Side-chain replacements in a nanobody designed against a Rhodococcus ATP-binding protein

Target, an ATP-binding protein from Rhodococcus: MANTASIDSALERTHPVVELRVRAEPGQLPVLRAVAAAIALQQGFDLDAVADVKLAIDEAGTRLITRAPQGATLSCRFQAMPPALRISASAPTVDGGLTADSRTFGWHVLNALADSVEVNVDESDEGSVTTIDVSLTDSSAVL

Starting nanobody binder, numbered sequentially along the chain like the target: EVQLVESGGGVVQPGGSLRLSCVASRITSSISAPAWYRQTPGNQRDWLATIFARGKTLYADSVKGRFTVSRDNAKNTVYLQMNSLRPEDTALYYCRDYLNDYWGQGTLVTVSS

This is the structural model for those sequences.
Amino acid sequence: MANTASIDSALERTHPVVELRVRAEPGQLPVLRAVAAAIALQQGFDLDAVADVKLAIDEAGTRLITRAPQGATLSCRFQAMPPALRISASAPTVDGGLTADSRTFGWHVLNALADSVEVNVDESDEGSVTTIDVSLTDSSAVL
Amino acid sequence: EVQLVESGGGVVQPGGSLRLSCVASRITSSISAPAWYRQTPGNQRDWLATIFARGKTLYADSVKGRFTVSRDNAKNTVYLQMNSLRPEDTALYYCRDYLNDYWGQGTLVTVSS
């Protein structure tokens, strides 16, 4: 029986991951948007889908940046899984992280844009790390 | 830099309708997630509706079923159709480009008996 780590490795061999690491600062959001847009375009997303991808990464990044301690690194992983693009953004967070159940406008935006949004908070000896996983689909990209 | 200009506000009786327009200039592509807000004196701006680039819409519960947001990307214009207006809808209405955090000047809607 394959374990979770073995399954993840197989998926990465067939669907490579692009990983971007930036300082968790608002000034880095244009870089995140540019990279996300390039990946979505390469996958064949149309321009409206690319605009939504840029908004999704911007919103996910903003949620993490506002809770990150000074000097933290924001890590973003992009994986093309046609017809979907999977985005996983993570950073250390100071208030125990973010929850999926939120009344913030940004959470509603992410849930409206994406096919799925999940928020996970991992506790460790060194504090909390929050991960926001977003998947967006553009069926037109297959054609 | 984007400039947003709202129009279409005015005075209307309860039960009436108005259509607001928001025209964006100095933009090379569609407005990213344009949204409508309103503000009464002494209060924060309240979000009302958003239309995403792919046409998906999101509404505040207070206006769902009465207001409809739409867009015409060729004209860089976003619309808010407001039906069944009530006196509590009296406010200054703003258009916002959500991604770039640009706001218009607002257009006044007065619903009076």
């Amino acid at each position: 029986m394959a374990n979770t780590a073995s399954i993840d490795s197989a998926l990465e061999r067939t669907h490579p991951v692009v990983e971007l690491r930036v300082r968790a600062e608002p000034g880095q959001l244009p870089v995140l948007r540019a990279v996300a847009a390039a990946i979505a375009l390469q996958q064949g997303f149309d321009l409206d889908a690319v605009a939504d991808v840029k908004l999704a990464i911007d919103e996910a990044g903003t949620r993490l940046i506002t809770r990150a301690p000074q000097g933290a690194t924001l890590s973003c992983r992009f994986q093309a899984m046609p017809p979907a693009l999977r985005i996983s953004a993570s950073a250390p967070t100071v208030d125990g992280g973010l929850t999926a159940d939120s009344r913030t406008f940004g959470w509603h935006v992410l849930n409206a844009l994406a096919d799925s949004v999940e928020v996970n908070v991992d506790e460790s000896d060194e504090g909390s790390v929050t991960t926001i996983d977003v998947s967006l689909t553009d069926s037109s990209a297959v054609l | 830099e984007v400039q947003l200009v709202e129009s279409g506000g005015g005075v209307v009786q309860p039960g009436g309708s108005l259509r607001l327009s928001c025209v964006a200039s100095r933009i090379t592509s569609s407005i990213s997630a344009p949204a409508w807000y309103r503000q009464t004196p002494g209060n924060q701006r309240d979000w009302l509706a958003t239309i995403f680039a792919r046409g998906k819409t999101l509404y505040a519960d207070s206006v769902k079923g009465r207001f409809t947001v739409s867009r015409d990307n060729a004209k860089n214009t976003v619309y808010l159709q407001m039906n069944s207006l009530r006196p509590e809808d009296t406010a200054l209405y703003y258009c916002r480009d959500y991604l770039n955090d640009y706001w218009g000047q607002g257009t006044l809607v007065t619903v009076s008996s």

All structures and binding effects described here are computed, not measured.

The first design combines Ser32Glu and Ala33Gly in the binder's CDR1. Ser32 has no stable contact with the target, while Ala33 rests against target Leu55. The resulting complex is predicted to be about as tight as that of the parent sequence, which is kept. Glu32 forms a salt bridge with target Lys54, and Gly33 only grazes Leu55. The new charge pair may offset the lost methyl contact, or both may matter little.

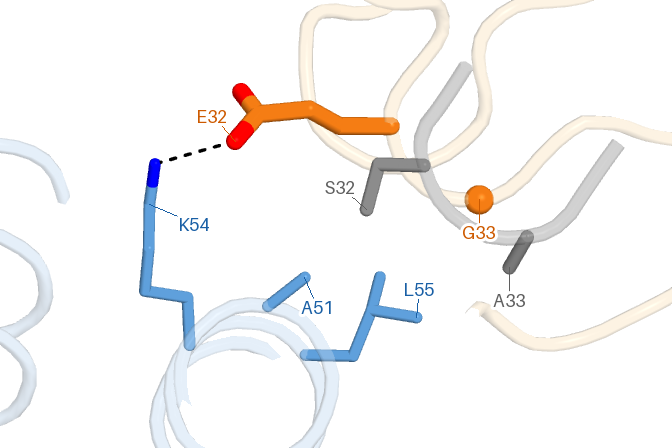
Ser32Glu and Ala33Gly near target Ala51, Lys54 and Leu55, with old side chains gray, new ones orange and target residues blue. These views use one predicted model apiece and draw its polar contacts as dashes; only those that persist from model to model count as bonds in the text.

The next design pairs Ile31Leu with Ser32Glu, at CDR1 positions that make no lasting contact with the target. With both introduced, predicted affinity holds steady, and neither is adopted. Leu31 remains unengaged, while Glu32 touches target Ala51 and again pairs with Lys54. Elsewhere, binder Leu58 loses contact with target Ala112. An exposed salt bridge often yields little because both charges must shed water, which may apply here.

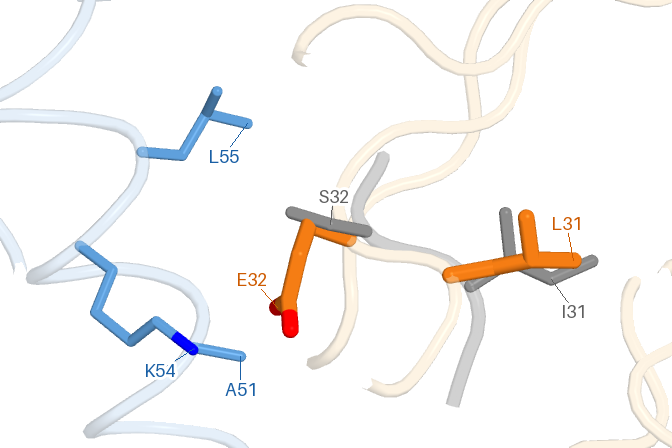
Ile31Leu and Ser32Glu near target Ala51, Lys54 and Leu55.

Lys56Arg alters a CDR2 residue that lies against target Ala112 and hydrogen-bonds to its backbone. The model indicates that the interface keeps about the same strength, and Lys56 stays. Arg56 hydrogen-bonds to the backbone of target Ala112 and Ala114 and forms a salt bridge with Asp115, while binder Ala33 loses its contact with target Leu55. Either long, positive side chain appears to suit this spot where a target helix ends.

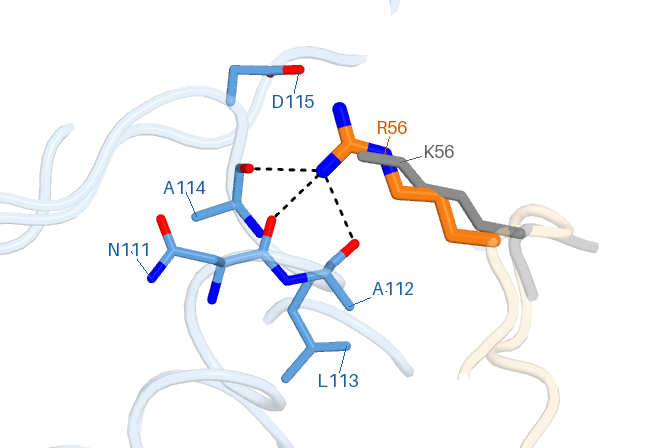
Lys56Arg beside target Asn111, Ala112, Leu113, Ala114 and Asp115.

Phe52Leu and Ala53Val change neighboring CDR2 residues. Phe52 covers a hydrophobic patch of target Leu55, Val109, Ala112 and Leu113, while Ala53 touches target Asp48 and makes a backbone hydrogen bond to Asp52. This variant has lower predicted affinity than the parent sequence and is set aside. Its position on the target is too uncertain to assign contacts. Leucine may fill the patch less well, or branched valine may crowd the Asp48 helix, but the two effects cannot be separated.

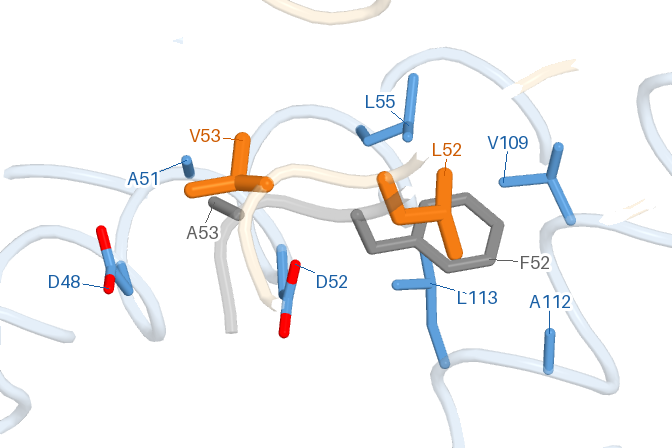
Phe52Leu and Ala53Val with target Asp48, Ala51, Asp52, Leu55, Val109, Ala112 and Leu113.

Arg54Glu reverses a charge in CDR2. Arg54 lies along target Asp48, Ala49 and Asp52, forms a salt bridge with Asp52, and hydrogen-bonds to the backbone of Leu113 and Thr137. The sequence containing Glu54 is predicted to bind far more loosely and is discarded. No reliable binding geometry emerges. Glutamate would bring negative charge next to the target's aspartates and cannot donate hydrogen bonds to backbone carbonyls, which probably explains the loss.

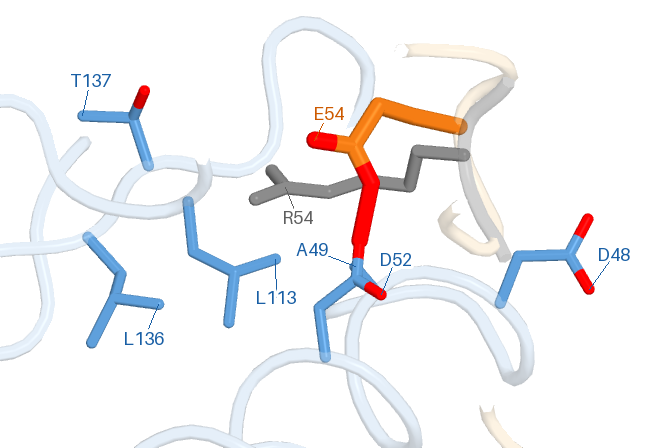
Arg54Glu with target Asp48, Ala49, Asp52, Leu113, Leu136 and Thr137.

Ala53Leu and Leu99Tyr enlarge residues in CDR2 and CDR3, respectively. Ala53 sits against target Asp48 and Asp52, and Leu99 contacts target Arg33, Leu55 and Asp58. Together the replacements likely make a much looser binder, so the parent sequence stands. The model cannot place this variant with confidence. Either larger side chain could obstruct a close approach to the target helix, and the design does not show whether tyrosine alone would be tolerated.

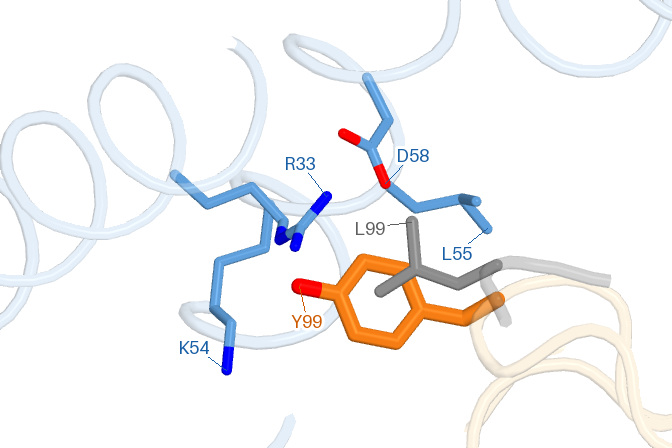
Leu99Tyr near target Arg33, Lys54, Leu55 and Asp58.

Another design joins Phe52Leu to Ala53Thr, changing the ring on the target's hydrophobic patch and the methyl group beside target Asp48. The complex is predicted to be much less tight than that of the parent sequence, and both replacements are dropped. Its arrangement is again uncertain. Threonine is polar but branched like valine, so its hydroxyl apparently does not make up for crowding at position 53, the missing ring at position 52, or both.

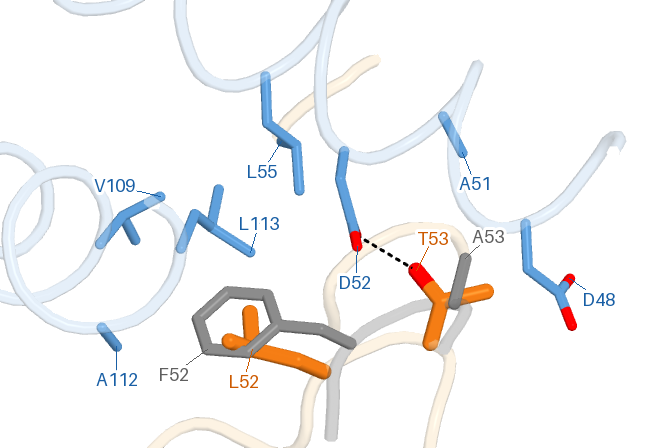
Phe52Leu and Ala53Thr with target Asp48, Ala51, Asp52, Leu55, Val109, Ala112 and Leu113.

Thr50Pro replaces a CDR2 residue that only brushes target Phe105. With proline introduced, computed affinity is essentially unchanged, and Thr50 is retained. Pro50 sits more fully against Phe105, but binder Tyr98 in CDR3 loses both its hydrogen bond and its side-chain contact with target Glu59. A nonpolar gain in one place may be canceled by this loss in another.

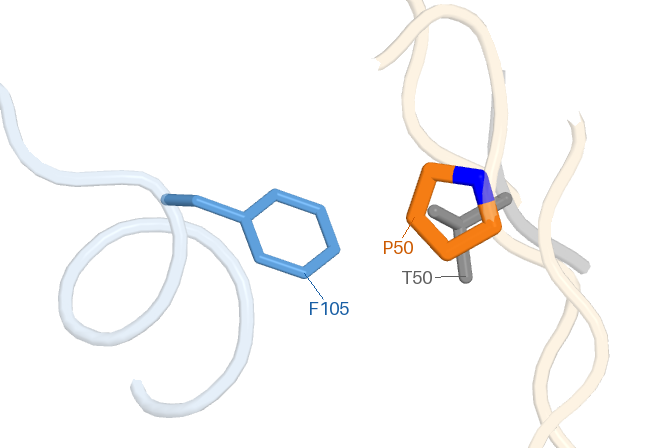
Thr50Pro beside target Phe105.

Ala53Lys puts a long, positive side chain where the binder's alanine meets target Asp48 and Asp52. The model indicates a greatly weakened interface, and the replacement is rejected. No dependable structure of the complex results. Although lysine would seem to complement the aspartates, position 53 lies close enough to make a backbone hydrogen bond to the target, and probably lacks room for it. This single replacement shows that changing Ala53 can by itself undo predicted binding.

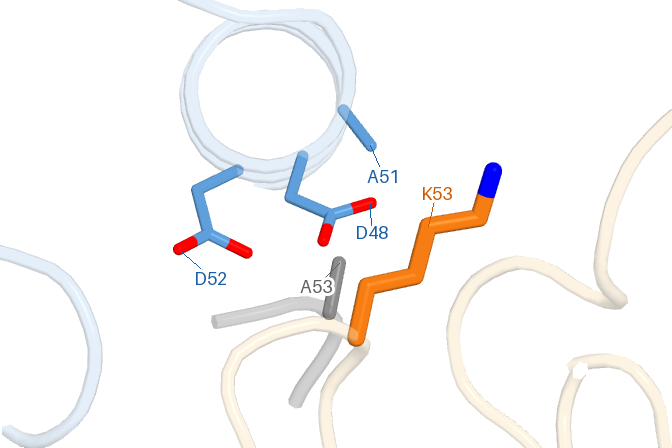
Ala53Lys near target Asp48, Ala51 and Asp52.

Phe52Asn places a small amide at the CDR2 position that spans target Leu55, Val109, Ala112 and Leu113. The variant's predicted affinity is far lower than that of the parent sequence, so Phe52 remains. The model finds no convincing placement for it. Asparagine would cover less of the patch and bury polar atoms among nonpolar side chains, suggesting that the broad hydrophobic ring is central to the interface.

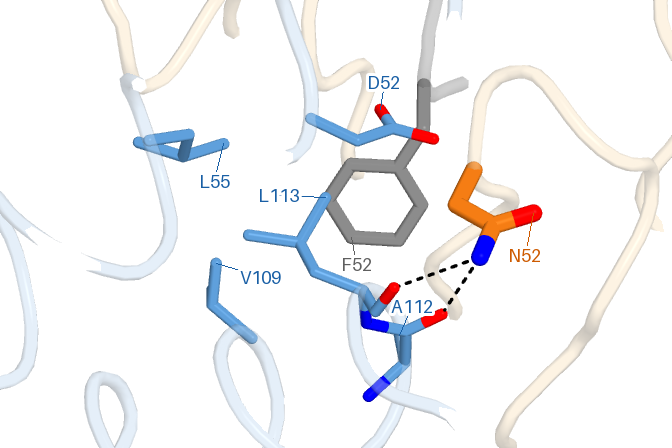
Phe52Asn with target Asp52, Leu55, Val109, Ala112 and Leu113.

Ser30Arg and Ile31Leu alter two CDR1 residues that have no persistent contact with the target. The sequence containing both is predicted to bind more tightly and becomes the parent sequence. Arg30 reaches target Leu47 and Asp48, forming a salt bridge with the latter, while Leu31 makes only marginal contact with Ala51. Binder Ala33 loses contact with target Leu55, as does binder Leu58 with target His108. Extending positive charge toward the acidic helix is a plausible explanation, although neither replacement is tested alone.

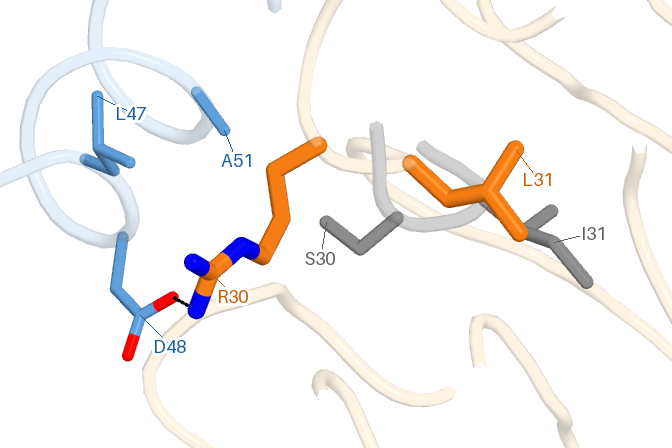
Ser30Arg and Ile31Leu near target Leu47, Asp48 and Ala51.

Leu58Phe changes a CDR2 residue that now rests on target Val109 and Ala112. The replacement likely makes a tighter binder, and it joins Arg30 and Leu31 in the parent sequence. Phe58 keeps those contacts and extends to target Phe105 and His108, while binder Arg54 gains a salt bridge with target Asp115. The flat ring probably covers this helix face more completely than leucine does, meeting its aromatic residues as well as its aliphatic ones.

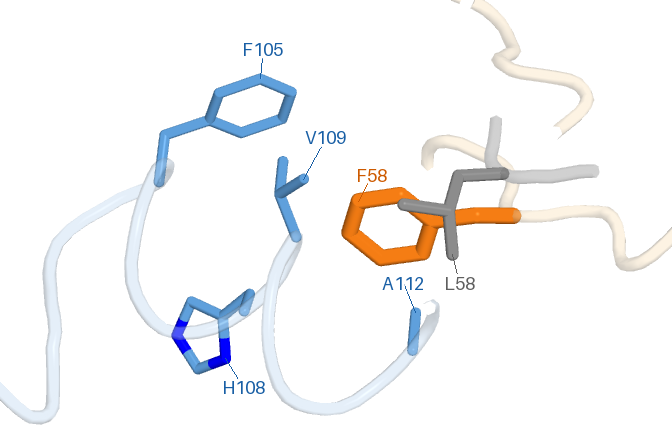
Leu58Phe with target Phe105, His108, Val109 and Ala112.

Ala53Ile and Phe58His are introduced together. Ala53 still adjoins target Asp48 and Asp52, and Phe58 lies across target Phe105, His108, Val109 and Ala112. This complex is predicted to be far less tight than that of the parent sequence, which is unchanged. The new contacts cannot be established. Bulky isoleucine fits the pattern of apparent crowding at position 53, but the smaller, more polar histidine ring may also contribute.

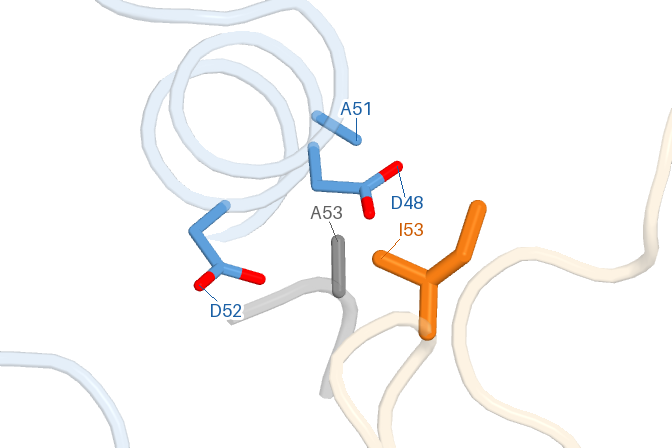
Ala53Ile near target Asp48, Ala51 and Asp52.

Ser32Glu is next applied alone to the current parent sequence, in which Ser32 lightly touches target Asp52 and Leu55. With glutamate introduced, predicted affinity falls, and serine is kept. Glu32 again forms a salt bridge with target Lys54, but binder Tyr98 loses contact with target Val109. The bridge may come at the cost of fit elsewhere in this background. None of the designs containing it improves predicted binding.

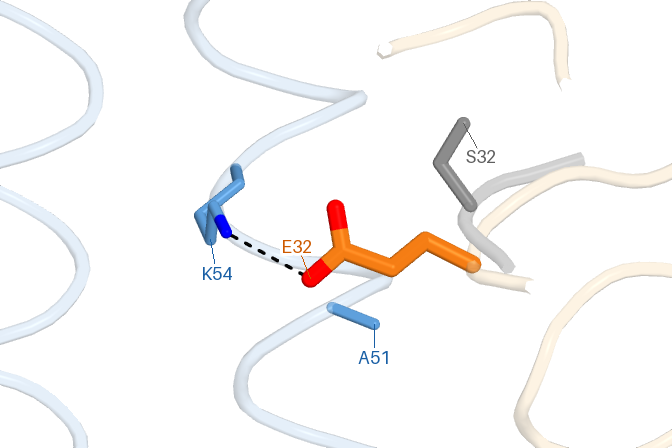
Ser32Glu near target Ala51 and Lys54.

Lys56Asp reverses the charge of a CDR2 residue that now hydrogen-bonds to the backbone of target Leu113 and Ala114. The model indicates that it severely weakens the interface, so it is not retained. The variant has no well-defined bound position. Aspartate is short, cannot donate those hydrogen bonds and could be repelled by target Asp115. Together with the tolerance of arginine, this suggests a need for a long, positive hydrogen-bond donor.

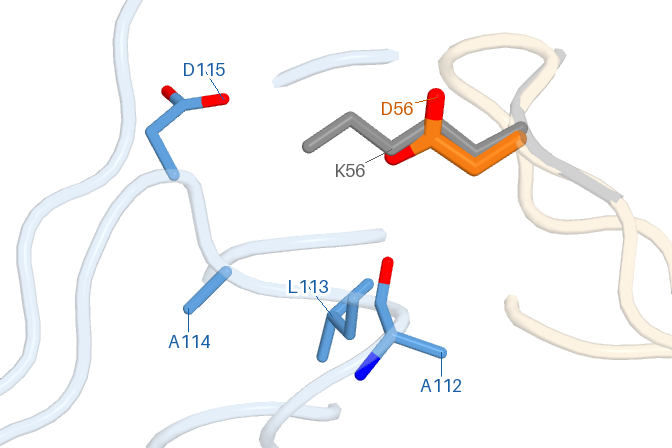
Lys56Asp, with the variant overlaid on the parent sequence's pose, near target Ala112, Leu113, Ala114 and Asp115.

Arg54Lys and Tyr98Phe are chemically conservative replacements in CDR2 and CDR3. Arg54 pairs with target Asp52 and Asp115 and bonds to the backbone of Leu113 and Thr137. Tyr98 contacts target Leu55, Phe105 and Val109 and hydrogen-bonds to Glu59. The variant has far lower predicted affinity and is not carried forward. Its placement is unreliable. Lysine keeps the charge but lacks arginine's spread of hydrogen-bond donors, and phenylalanine lacks the hydroxyl for Glu59, so either loss or both could be responsible.

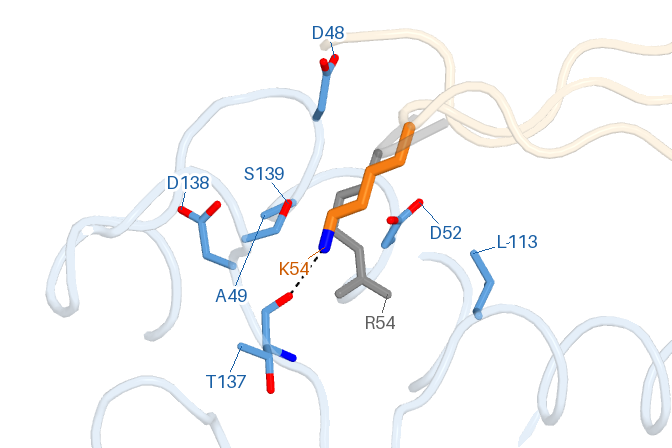
Arg54Lys with target Asp48, Ala49, Asp52, Leu113, Thr137, Asp138 and Ser139.

Ala53Ser and Phe58Leu add a hydroxyl beside target Asp48 and Asp52 and remove the ring lying along the target helix from Phe105 to Ala112. The sequence containing them is predicted to bind much more loosely and is set aside. Ser53 still touches Asp48 but loses the backbone hydrogen bond to Asp52, and Leu58 retains only His108. Binder Arg54 loses its backbone bond to target Asp52 and its salt bridge with Asp115, and binder Arg30 leaves target Leu47. Reversing the earlier gain at position 58 probably accounts for part of the decline, and even serine may disturb the fit at position 53.

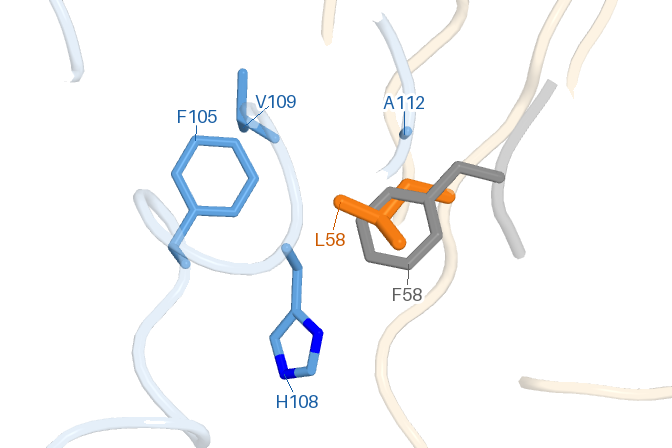
Phe58Leu with target Phe105, His108, Val109 and Ala112.

Ala33Gly is applied alone, removing a methyl group from a CDR1 residue that now only skims target Leu55. It likely makes a tighter binder than the parent sequence and is carried forward. Gly33 has similarly faint contact with Leu55, so the contacts do not explain the gain. Glycine may let the loop settle more easily in this background, whereas its earlier pairing with Ser32Glu in the starting sequence shows no predicted benefit.

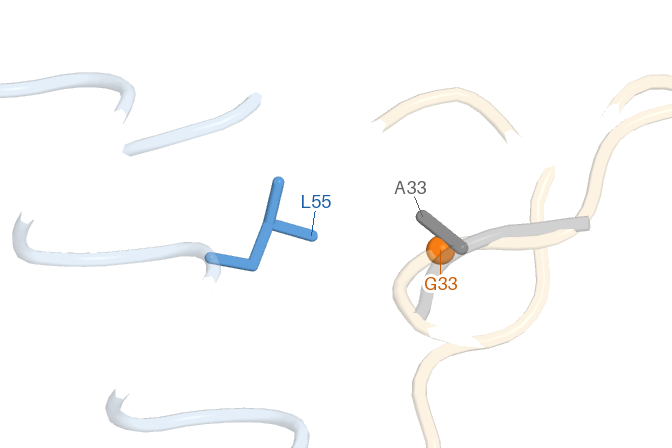
Ala33Gly beside target Leu55.

The best design overall carries Ser30Arg, Ile31Leu, Ala33Gly and Leu58Phe. It is predicted to bind far more tightly than the starting nanobody, and its interface is modeled with confidence.

Best design: EVQLVESGGGVVQPGGSLRLSCVASRITSRLSGPAWYRQTPGNQRDWLATIFARGKTFYADSVKGRFTVSRDNAKNTVYLQMNSLRPEDTALYYCRDYLNDYWGQGTLVTVSS

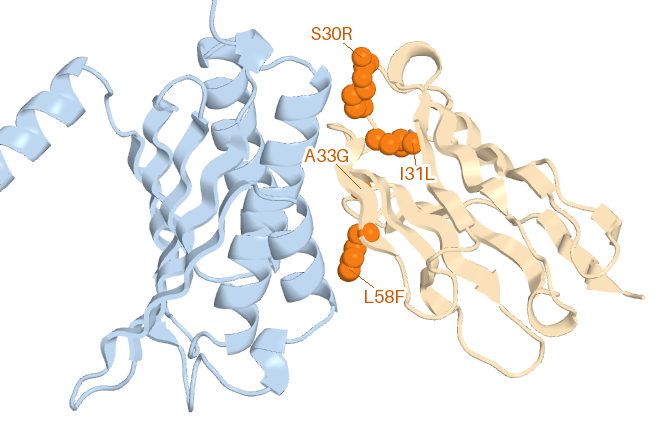
The whole final complex, with the target pale blue, the binder pale orange and side chains that differ from the start shown as orange spheres.

The predictions favor a binder that covers the target's hydrophobic helix faces with aromatic rings. Binder Phe52 spans target Leu55, Val109, Ala112 and Leu113, and Phe58 is preferred to leucine along Phe105, His108, Val109 and Ala112. Binder Tyr98 adds nonpolar contact and a hydrogen bond to target Glu59, while Trp47 meets target Phe105 and Leu99 meets target Arg33, Leu55 and Asp58, although these three are not tested individually.

At the adjoining acidic region, the predictions favor long, positive side chains. Binder Arg54 links target Asp52 and Asp115 with nearby backbone groups, position 56 accepts lysine or arginine near Asp115, and Arg30, introduced with Leu31, pairs with Asp48, which also hydrogen-bonds to binder framework Asn73. Small residues are favored where the binder approaches the target's Asp48 to Leu55 helix, with alanine at position 53 and, in the improved background, serine at 32 and glycine at 33. The predictions argue against negative charge at positions 54 and 56, a small polar residue at 52, anything larger than alanine at 53, and adding glutamate at 32 merely to pair with target Lys54.